# An antibody Fv against a DUF3168 domain-containing protein

A histidine sits in the middle of this binding site, on a strand that also presents a phenylalanine, a leucine and several charged side chains. The target is a DUF3168 domain-containing protein from Alphaproteobacteria, possibly a single domain of it.

Target sequence: MQIVTQILQLAGPRAEFLRHSERPWSSATFAGARHTVALTFQGNEAIEAGEQFIEALADHEFVIPGHLVADAALRGSDHVNGAPPRLSVEIEILLLDDI

Starting Fv, heavy and light variable domains: VH: QVQLVESGGGVVRPGRSLRLSCAASGFTFSDYDMNWVRQAPGKGLEWVAYIHYDDAVKYYRDSVKGRFTISRDDSKNTLYLQMNSLRTEDTAVYYCARKKVYDDDDPGLYVIMDVWGLGTTVTVSS VL: DIVMTQSPLSLSVTPGEPASISCRSSQSLEGFAGENYLDWYLQKPGHSPQLLIYLASNRYSGVPDRFSGSGSGTEYTLKISRVEAEDVGVYYCMQSTLYPYTFGQGTKLEIK

Backbone model:
């Protein structure tokens, strides 16, 4: 499964991966996992890339072999002042097992 | 029982290479992220490298970038650290450690290094 | 890099008495949902490190309830309510908010 790799491909080379966690998820019909992925974008150029990533997320079609992407959404974002400044981003993706 | 056992340490001169192995047992290795952490003699702990379970995402401390490569072979339940261009400051005990996977009994669980190996000693001296 | 500063660096404690170790970070370790990405480890003499506390305040499985963690943002504390002989070793805090992950200097706990 390559969920983190595909997220980084969309976010671009200025994104830094921070954390990935997953939780089992099920309904009466489907089983899978909720994936939470955290990224950071450090510096002004990276922050601009991060804002573009957030805008692109809603319309992006992730293709993950053996899985159905049921949802992909921004969970939150935070601008952290500093030298350099950074943009922290968390996204949540619902992956269903496709068997 | 969950266990991690490192091997491949030794005494080498500066500029040489070593490959460390970390053999995993008692859990589904392919589901876990892994770390290397080192400890110089008489010193504190120092994180070295991280690898995600899909092995496409890797991070290194700056002092080892370009010299060390973390990798994994899920068919052998083994984590590796290839150490090239070794320097005297790389002298340490090297530990592997796993990231705890989500637990149904503790859904808020997020632990970077819950199980540590026994350590293998690398000595780099002229 | 996030710098982690522990104090004290050494403690000598009579068995049965409390101990307190602090850890400060050069920037906030807090995530979006209010998690604090700060762990505590114990390294007993001659052994590899073992996890005690994760996410600032949660005891890892099998850790006695005399160990507790607290704090948020940039300031964190590990407390031992009644020190026992098996608690001897070096205690480290570690942050996992940003790469590289960084440890405090360690606090050596000894029995008087």
């Amino acid at each position: 499964m390559q969920i983190v790799t595909q997220i980084l491909q969309l976010a671009g080379p200025r994104a830094e991966f921070l954390r990935h966690s997953e939780r089992p998820w099920s309904s009466a019909t489907f089983a899978g996992a909720r994936h939470t992925v955290a990224l950071t974008f450090q510096g002004n150029e990276a922050i601009e890339a991060g804002e573009q990533f957030i805008e692109a997320l809603a319309d992006h079609e992730f293709v993950i072999p053996g899985h159905l992407v049921a949802d992909a959404a921004l969970r939150g974002s935070d601008h952290v002042n500093g030298a350099p400044p950074r943009l922290s981003v968390e996204i949540e993706i619902l992956l269903l097992d496709d068997i | 029982q969950v266990q991690l056992v490192e091997s491949g340490g030794g005494v080498v001169r500066p500029g040489r290479s070593l490959r460390l192995s970390c053999a995993a047992s008692g859990f589904t290795f392919s589901d876990y992220d892994m770390n290397w952490v080192r400890q110089a003699p008489g010193k504190g702990l120092e994180w070295v490298a991280y690898i995600h379970y899909d092995d496409a995402v890797k991070y290194y401390r700056d002092s080892v970038k370009g010299r060390f490569t973390i990798s994994r072979d899920d068919s052998k339940n083994t984590l590796y650290l290839q150490m090239n261009s070794l320097r005297t400051e790389d002298t340490a005990v090297y530990y592997c450690a796993r990231k705890k996977v989500y637990d149904d009994d503790d859904p808020g669980l997020y632990v970077i290094m819950d199980v540590w190996g026994l350590g293998t000693t690398v000595t780099v001296s002229s | 890099d996030i710098v982690m500063t522990q104090s004290p660096l050494s403690l000598s404690v009579t068995p049965g008495e409390p101990a307190s170790i602090s850890c400060r970070s050069s920037q906030s370790l807090e995530g979006f949902a209010g998690e604090n990405y700060l762990d505590w480890y114990l390294q007993k003499p001659g052994h590899s490190p073992q996890l005690l506390i994760y996410l600032a305040s949660n005891r890892y499985s099998g850790v006695p309830d005399r160990f507790s963690g607290s704090g948020s943002g940039t300031e964190y504390t590990l407390k031992i309510s009644r020190v026992e002989a098996e608690d001897v070793g070096v205690y480290y805090c570690m942050q996992s908010t940003l790469y590289p992950y960084t440890f405090g200097q360690g606090t050596k706990l000894e029995i008087k």

Binder residues are marked heavy or light, and all others belong to the target. Numbering runs sequentially along each chain, not by an antibody scheme. Each variant is built on and compared with the reference, the best design so far. All structures and outcomes are computed, not measured, and may be mistaken.

## Heavy H52Y and heavy Y110F

Heavy H52 in CDR-H2 lies against V4, F17 and H20 and hydrogen-bonds to H20, while heavy Y110 in CDR-H3 rests on R19 and S21. Modelled against the target, this variant shows a large loss in affinity. No reliable bound structure emerges, so neither substitution can be singled out, and both are dropped.

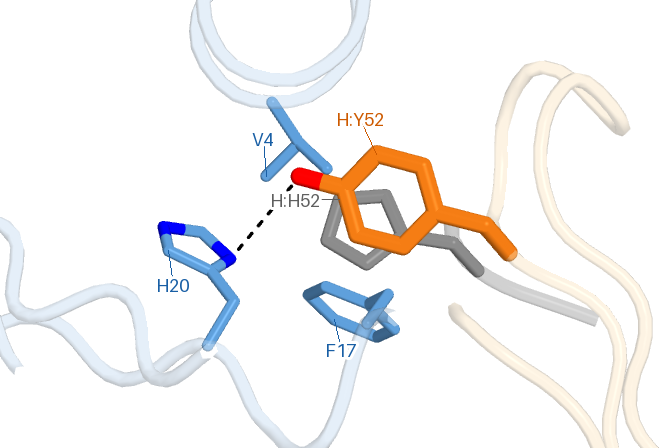
Heavy H52Y, with the old side chain gray, the new one orange, and target V4, F17 and H20 blue. Dashes in these pictures mark polar contacts in a single prediction; a bond that most other predictions lack is treated as absent in the text.

## Heavy Y102F

Heavy Y102 in CDR-H3 lies along E22, R23 and P24. Predicted binding after the substitution is about the same. Phenylalanine keeps only the E22 contact, suggesting that the hydroxyl adds little. The tyrosine stays.

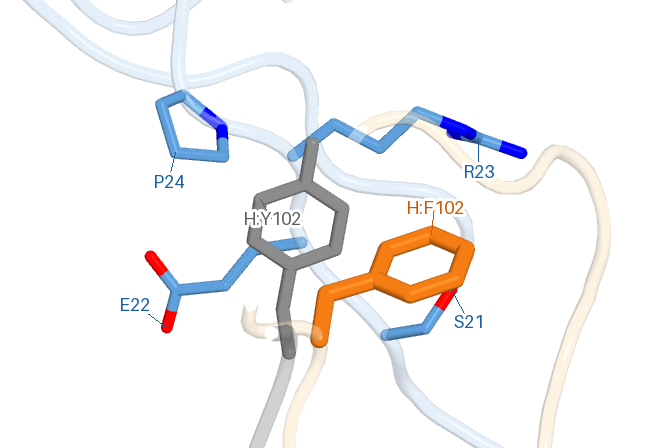
Heavy Y102F with target S21, E22, R23 and P24.

## Heavy H52Y and light E30Q

The heavy histidine that bonds to H20 is replaced together with light E30, a CDR-L1 residue with no lasting target contact. Computed binding goes down sharply. The placement of the binder is too uncertain for contacts to explain why, and neither substitution is kept.

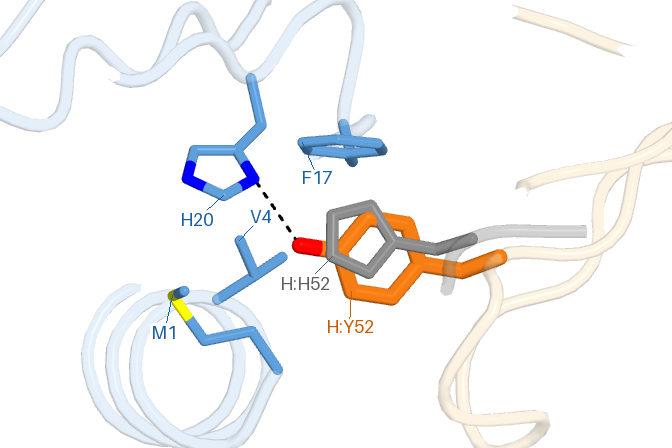
Heavy H52Y with target M1, V4, F17 and H20.

## Heavy V57I

Heavy V57 in CDR-H2 touches V4 on the target's helix and F17 on the strand. In this variant, predicted recognition improves over the reference. Isoleucine keeps both contacts and reaches L8, perhaps covering this hydrophobic patch more fully, although light Q27 loses its bond to R86. Heavy I57 is carried forward.

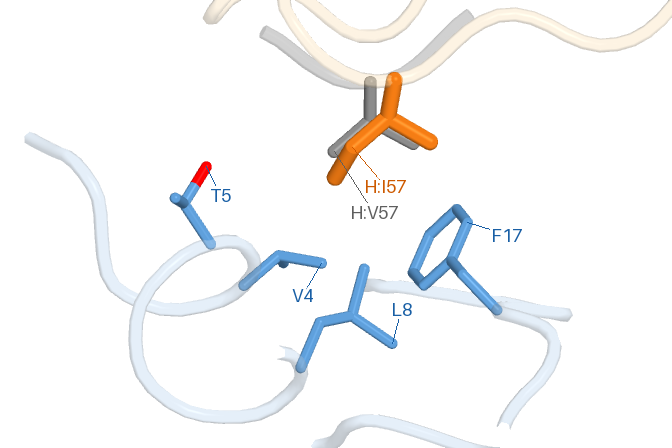
Heavy V57I with target V4, T5, L8 and F17.

## Light G31N

Light G31 in CDR-L1 makes no consistent contact. With asparagine there, modelled engagement likely intensifies. The new amide hydrogen-bonds to E90, light Q27 regains R86, and the backbone of light F32 bonds to D78. A neutral donor facing a carboxylate plausibly helps seat the loop. Light N31 joins the reference.

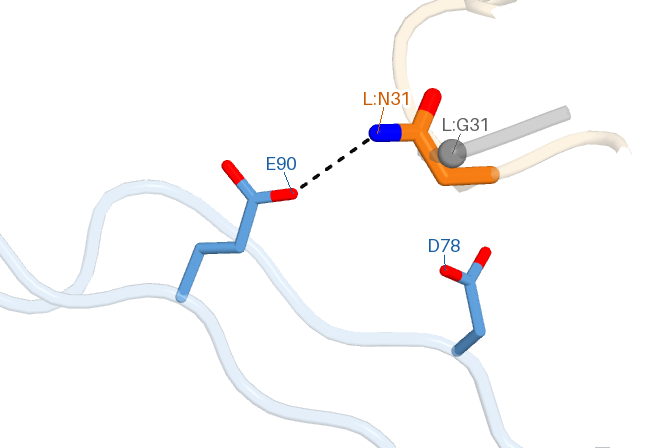
Light G31N with target D78 and E90.

## Heavy H52Y

In this reference, heavy H52 touches F17 and H20 and bonds to the latter. Swap in tyrosine alone and the Fv ends up a much weaker predicted binder. Tyrosine still bonds to H20 and touches V4 and F17, but neighboring heavy Y53 loses H20 and E22. The larger ring may disturb how CDR-H2 sits. The histidine stays.

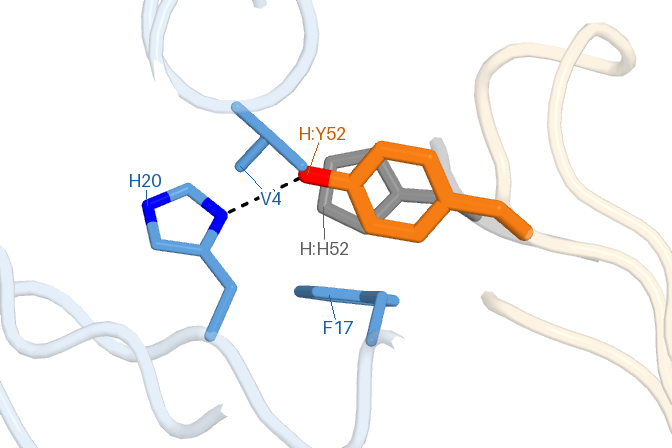
Heavy H52Y with target V4, F17 and H20.

## Heavy L109R

Heavy L109 in CDR-H3 contacts R19, H20, S21, T36 and E90. Against the target, the variant shows essentially no change in computed affinity. Arginine bonds to S21, and heavy V101 and heavy D103 gain backbone bonds with E22. The new positive charge lies close to R23, however, which may cancel those gains. Leucine is retained.

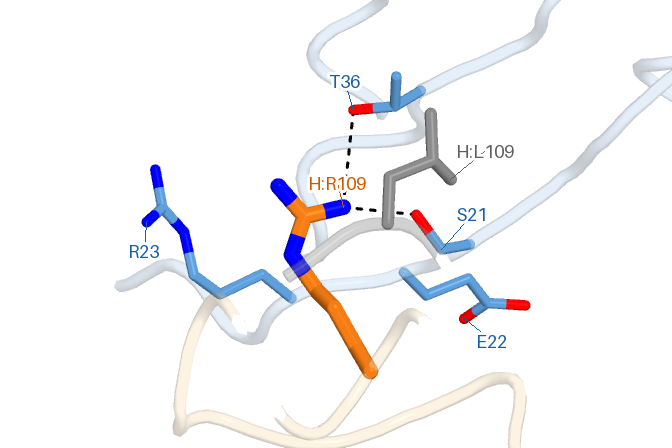
Heavy L109R, with the old binder laid onto the new pose, beside target S21, E22, R23 and T36.

## Light S28E

Light S28 in CDR-L1 only grazes R86. Binding after the substitution is expected to be about the same. The glutamate bonds to R86 through its backbone and forms no salt bridge, which may be why its charge brings no benefit. The reference is unchanged.

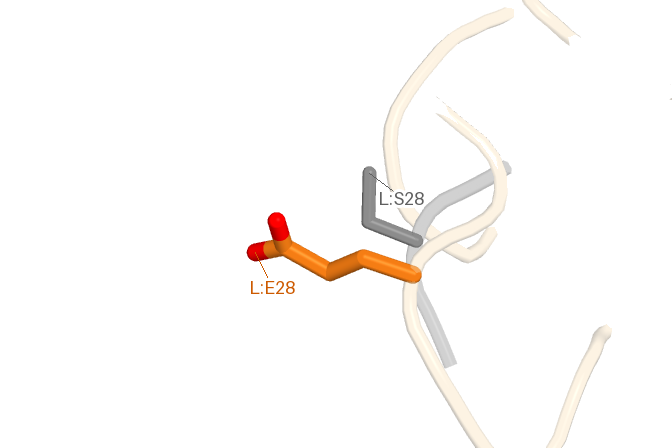
Light S28E, with no target residue close enough to be drawn.

## Light L98T

Light L98 in CDR-L3 nestles against L18, T40 and R86. With threonine, predicted binding goes down steeply. The smaller, polar side chain keeps R86 and bonds to Q42 but gives up L18 and T40. A hydrogen bond apparently cannot replace that nonpolar packing, and leucine stays.

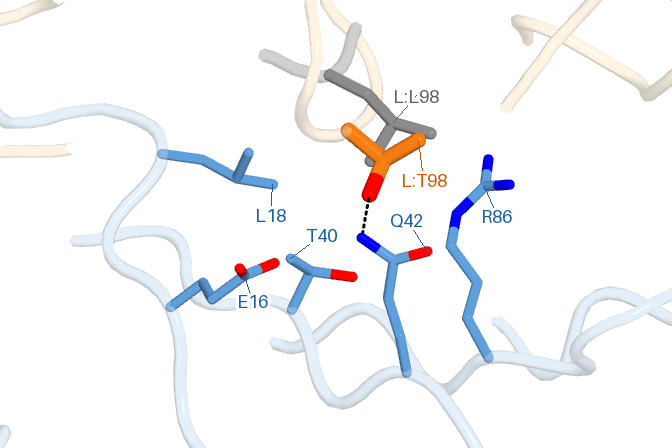
Light L98T with target L18, T40, Q42 and R86.

## Light N31R

Light N31 hydrogen-bonds to E90. In the arginine variant, modelled recognition is far poorer than in the reference. The E90 bond disappears, the new charge settles near R86, and light F32 loses its backbone bond to D78. Excess length and charge repulsion are likely causes. Asparagine is retained.

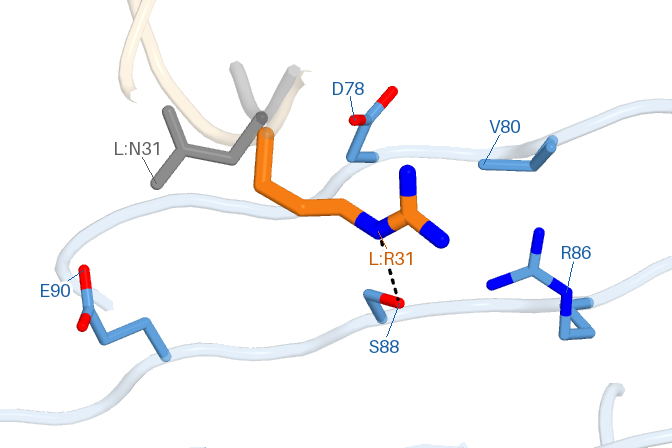
Light N31R with target D78, R86, S88 and E90.

## Heavy Y102W

Heavy Y102 now rests on E22 and P24. With tryptophan, predicted engagement likely remains steady. The larger ring covers R23 and P24 instead, so the position seems to accept different aromatics without preference. The substitution is not kept.

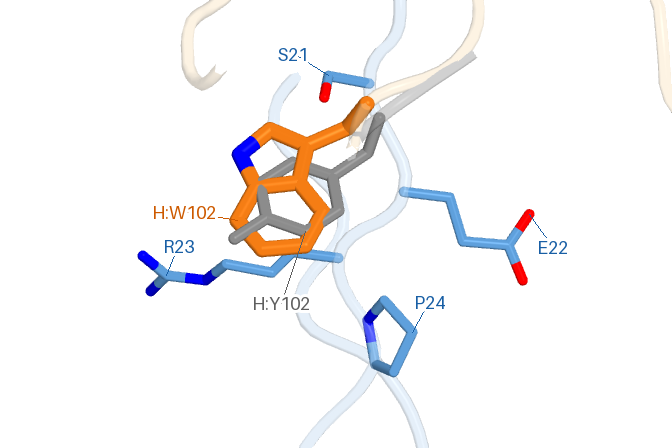
Heavy Y102W with target S21, E22, R23 and P24.

## Heavy I57V

Heavy I57 spans V4, L8 and F17. Swap valine back in and the Fv is predicted to bind much like the reference. Valine touches only F17, while heavy H52 picks up V4, possibly compensating. Isoleucine stays, but its earlier advantage appears to depend on context.

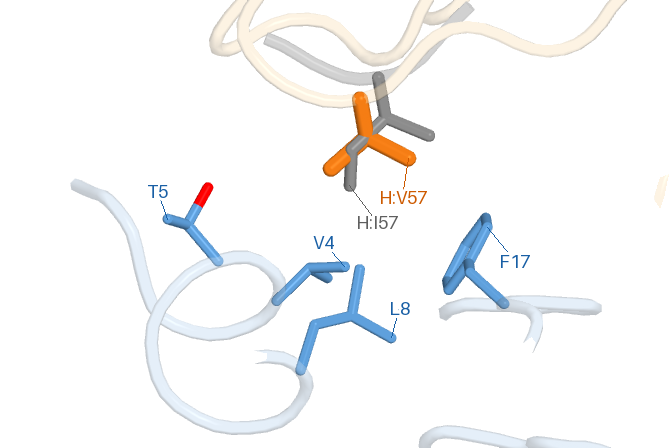
Heavy I57V with target V4, T5, L8 and F17.

## Heavy H52Y and light T97I

Heavy H52 contacts F17 and H20, while light T97 in CDR-L3 only brushes L18, R19 and R86. The paired variant shows a large loss in computed affinity. Tyrosine keeps the H20 bond, but heavy Y53 again loses H20 and E22, and light I97 merely skims L18. Heavy H52Y alone costs about as much, so the light substitution's effect is unclear. Both are dropped.

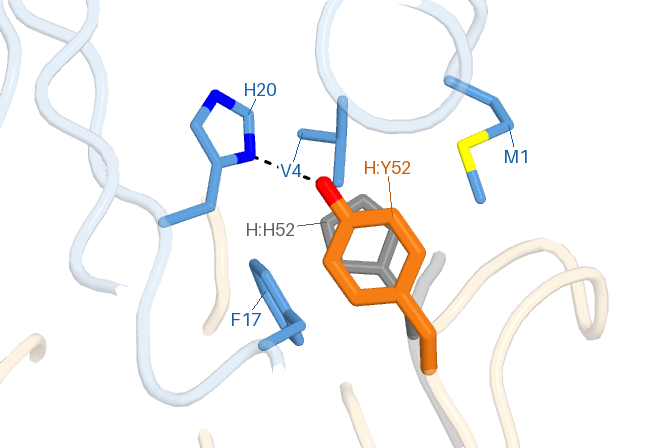
Heavy H52Y with target M1, V4, F17 and H20.

## Heavy G108N and light Y99F

Heavy G108 in CDR-H3 scarcely reaches S21, and light Y99 in CDR-L3 leans on L18. Predicted binding after both substitutions is stronger. Light F99 covers F17 as well as L18, heavy N108 grazes R23, and light Y37 gains a bond to R19. Losing the hydroxyl may suit the nonpolar surface, but this variant cannot assign credit to either change. Both are carried forward.

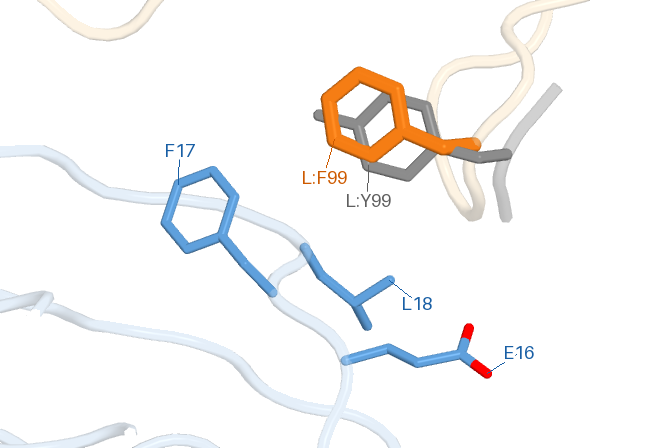
Light Y99F with target E16, F17 and L18.

## Heavy H52Y and heavy N108G

Heavy H52 now touches and bonds to H20 alone, and heavy N108 has only its marginal contact with R23. With both replaced, computed binding goes down. Glycine makes no stable contact, and tyrosine adds V4 and F17 while heavy Y53 loses its partners once more. The glycine's own effect is not isolated, and the reference stands.

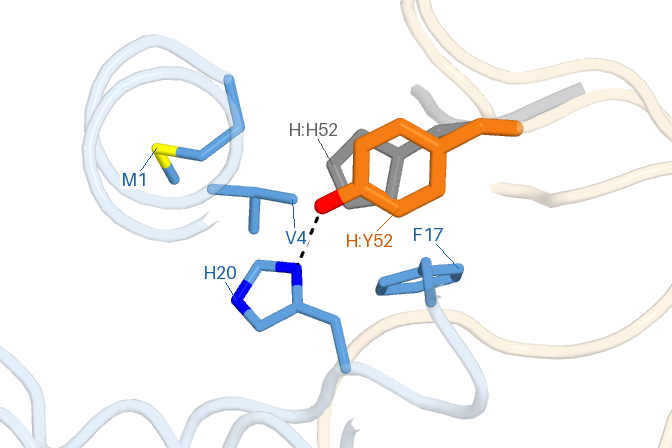
Heavy H52Y with target M1, V4, F17 and H20.

## Heavy H52Y with heavy N108 retained

Here only heavy H52, the partner of H20, changes. Predicted recognition is poorer than in the reference. Tyrosine touches M1, V4, F17 and H20, yet heavy Y53 loses H20 and E22, and heavy I57 loses V4. More contacts for one residue seem to come with a worse fit for the loop. Histidine is retained.

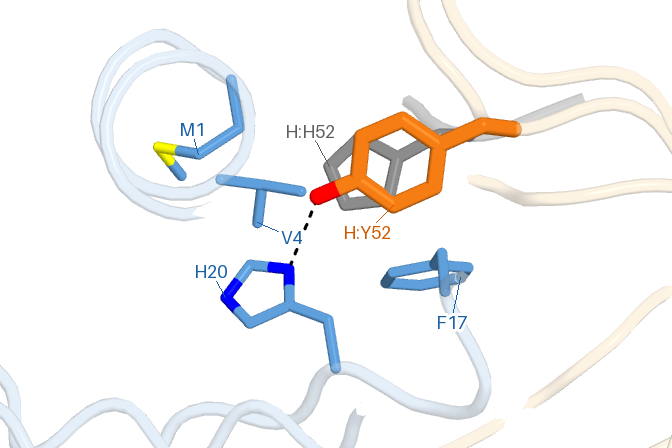
Heavy H52Y with target M1, V4, F17 and H20.

## Heavy Y53G

Heavy Y53 in CDR-H2 lies against H20 and bonds to E22. With glycine, modelled engagement likely remains steady, even though both contacts vanish. Their loss alone therefore probably does not explain the cost of heavy H52Y, whose cause the contacts leave open. The reference is unchanged.

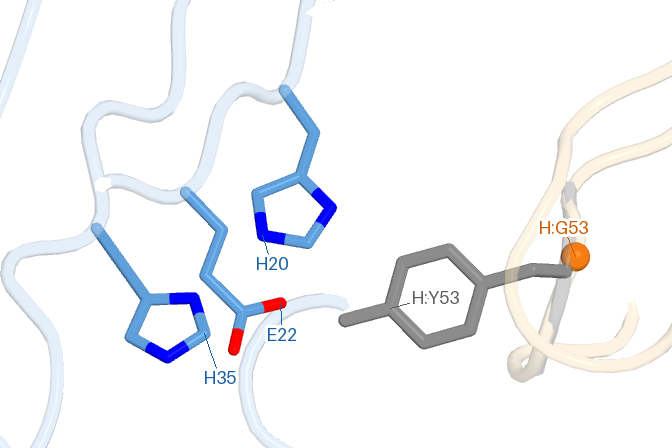
Heavy Y53G with target H20, E22 and H35.

## Heavy V57I, heavy G108N, light G31N and light Y99F together

The best design carries these four substitutions. It is predicted to bind far better than the starting Fv, with a confidently modelled interface.

Final sequence: VH: QVQLVESGGGVVRPGRSLRLSCAASGFTFSDYDMNWVRQAPGKGLEWVAYIHYDDAIKYYRDSVKGRFTISRDDSKNTLYLQMNSLRTEDTAVYYCARKKVYDDDDPNLYVIMDVWGLGTTVTVSS VL: DIVMTQSPLSLSVTPGEPASISCRSSQSLENFAGENYLDWYLQKPGHSPQLLIYLASNRYSGVPDRFSGSGSGTEYTLKISRVEAEDVGVYYCMQSTLFPYTFGQGTKLEIK

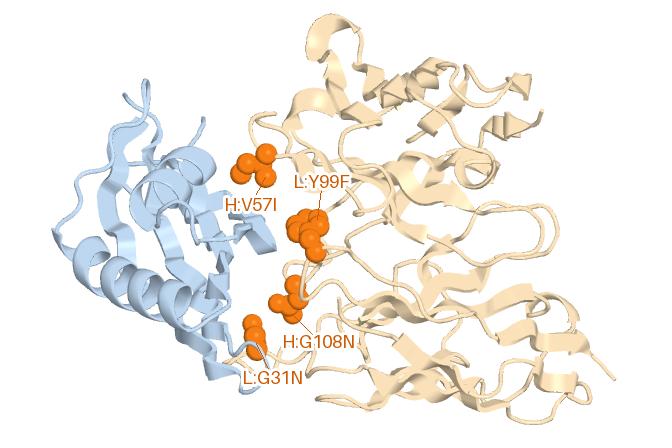
The final complex, with the target pale blue, the binder pale orange, and side chains that differ from the start as orange spheres.

## What this target wants

The predictions favor histidine at heavy 52 opposite H20, leucine at light 98 against L18 and T40, and a short, neutral hydrogen-bond donor at light 31 facing E90. They also lean toward nonpolar cover for V4, L8, F17 and L18 from heavy I57 and light F99. That evidence is softer, since the isoleucine can be reverted without clear cost and the phenylalanine helps only as tested, paired with heavy N108.

Heavy 102 accepts all three aromatics tried, and heavy 53, heavy 109 and light 28 each tolerate their one substitution. The changes to avoid, by these predictions, are tyrosine at heavy 52, a small polar residue such as threonine at light 98, and arginine at light 31, where its charge approaches R86.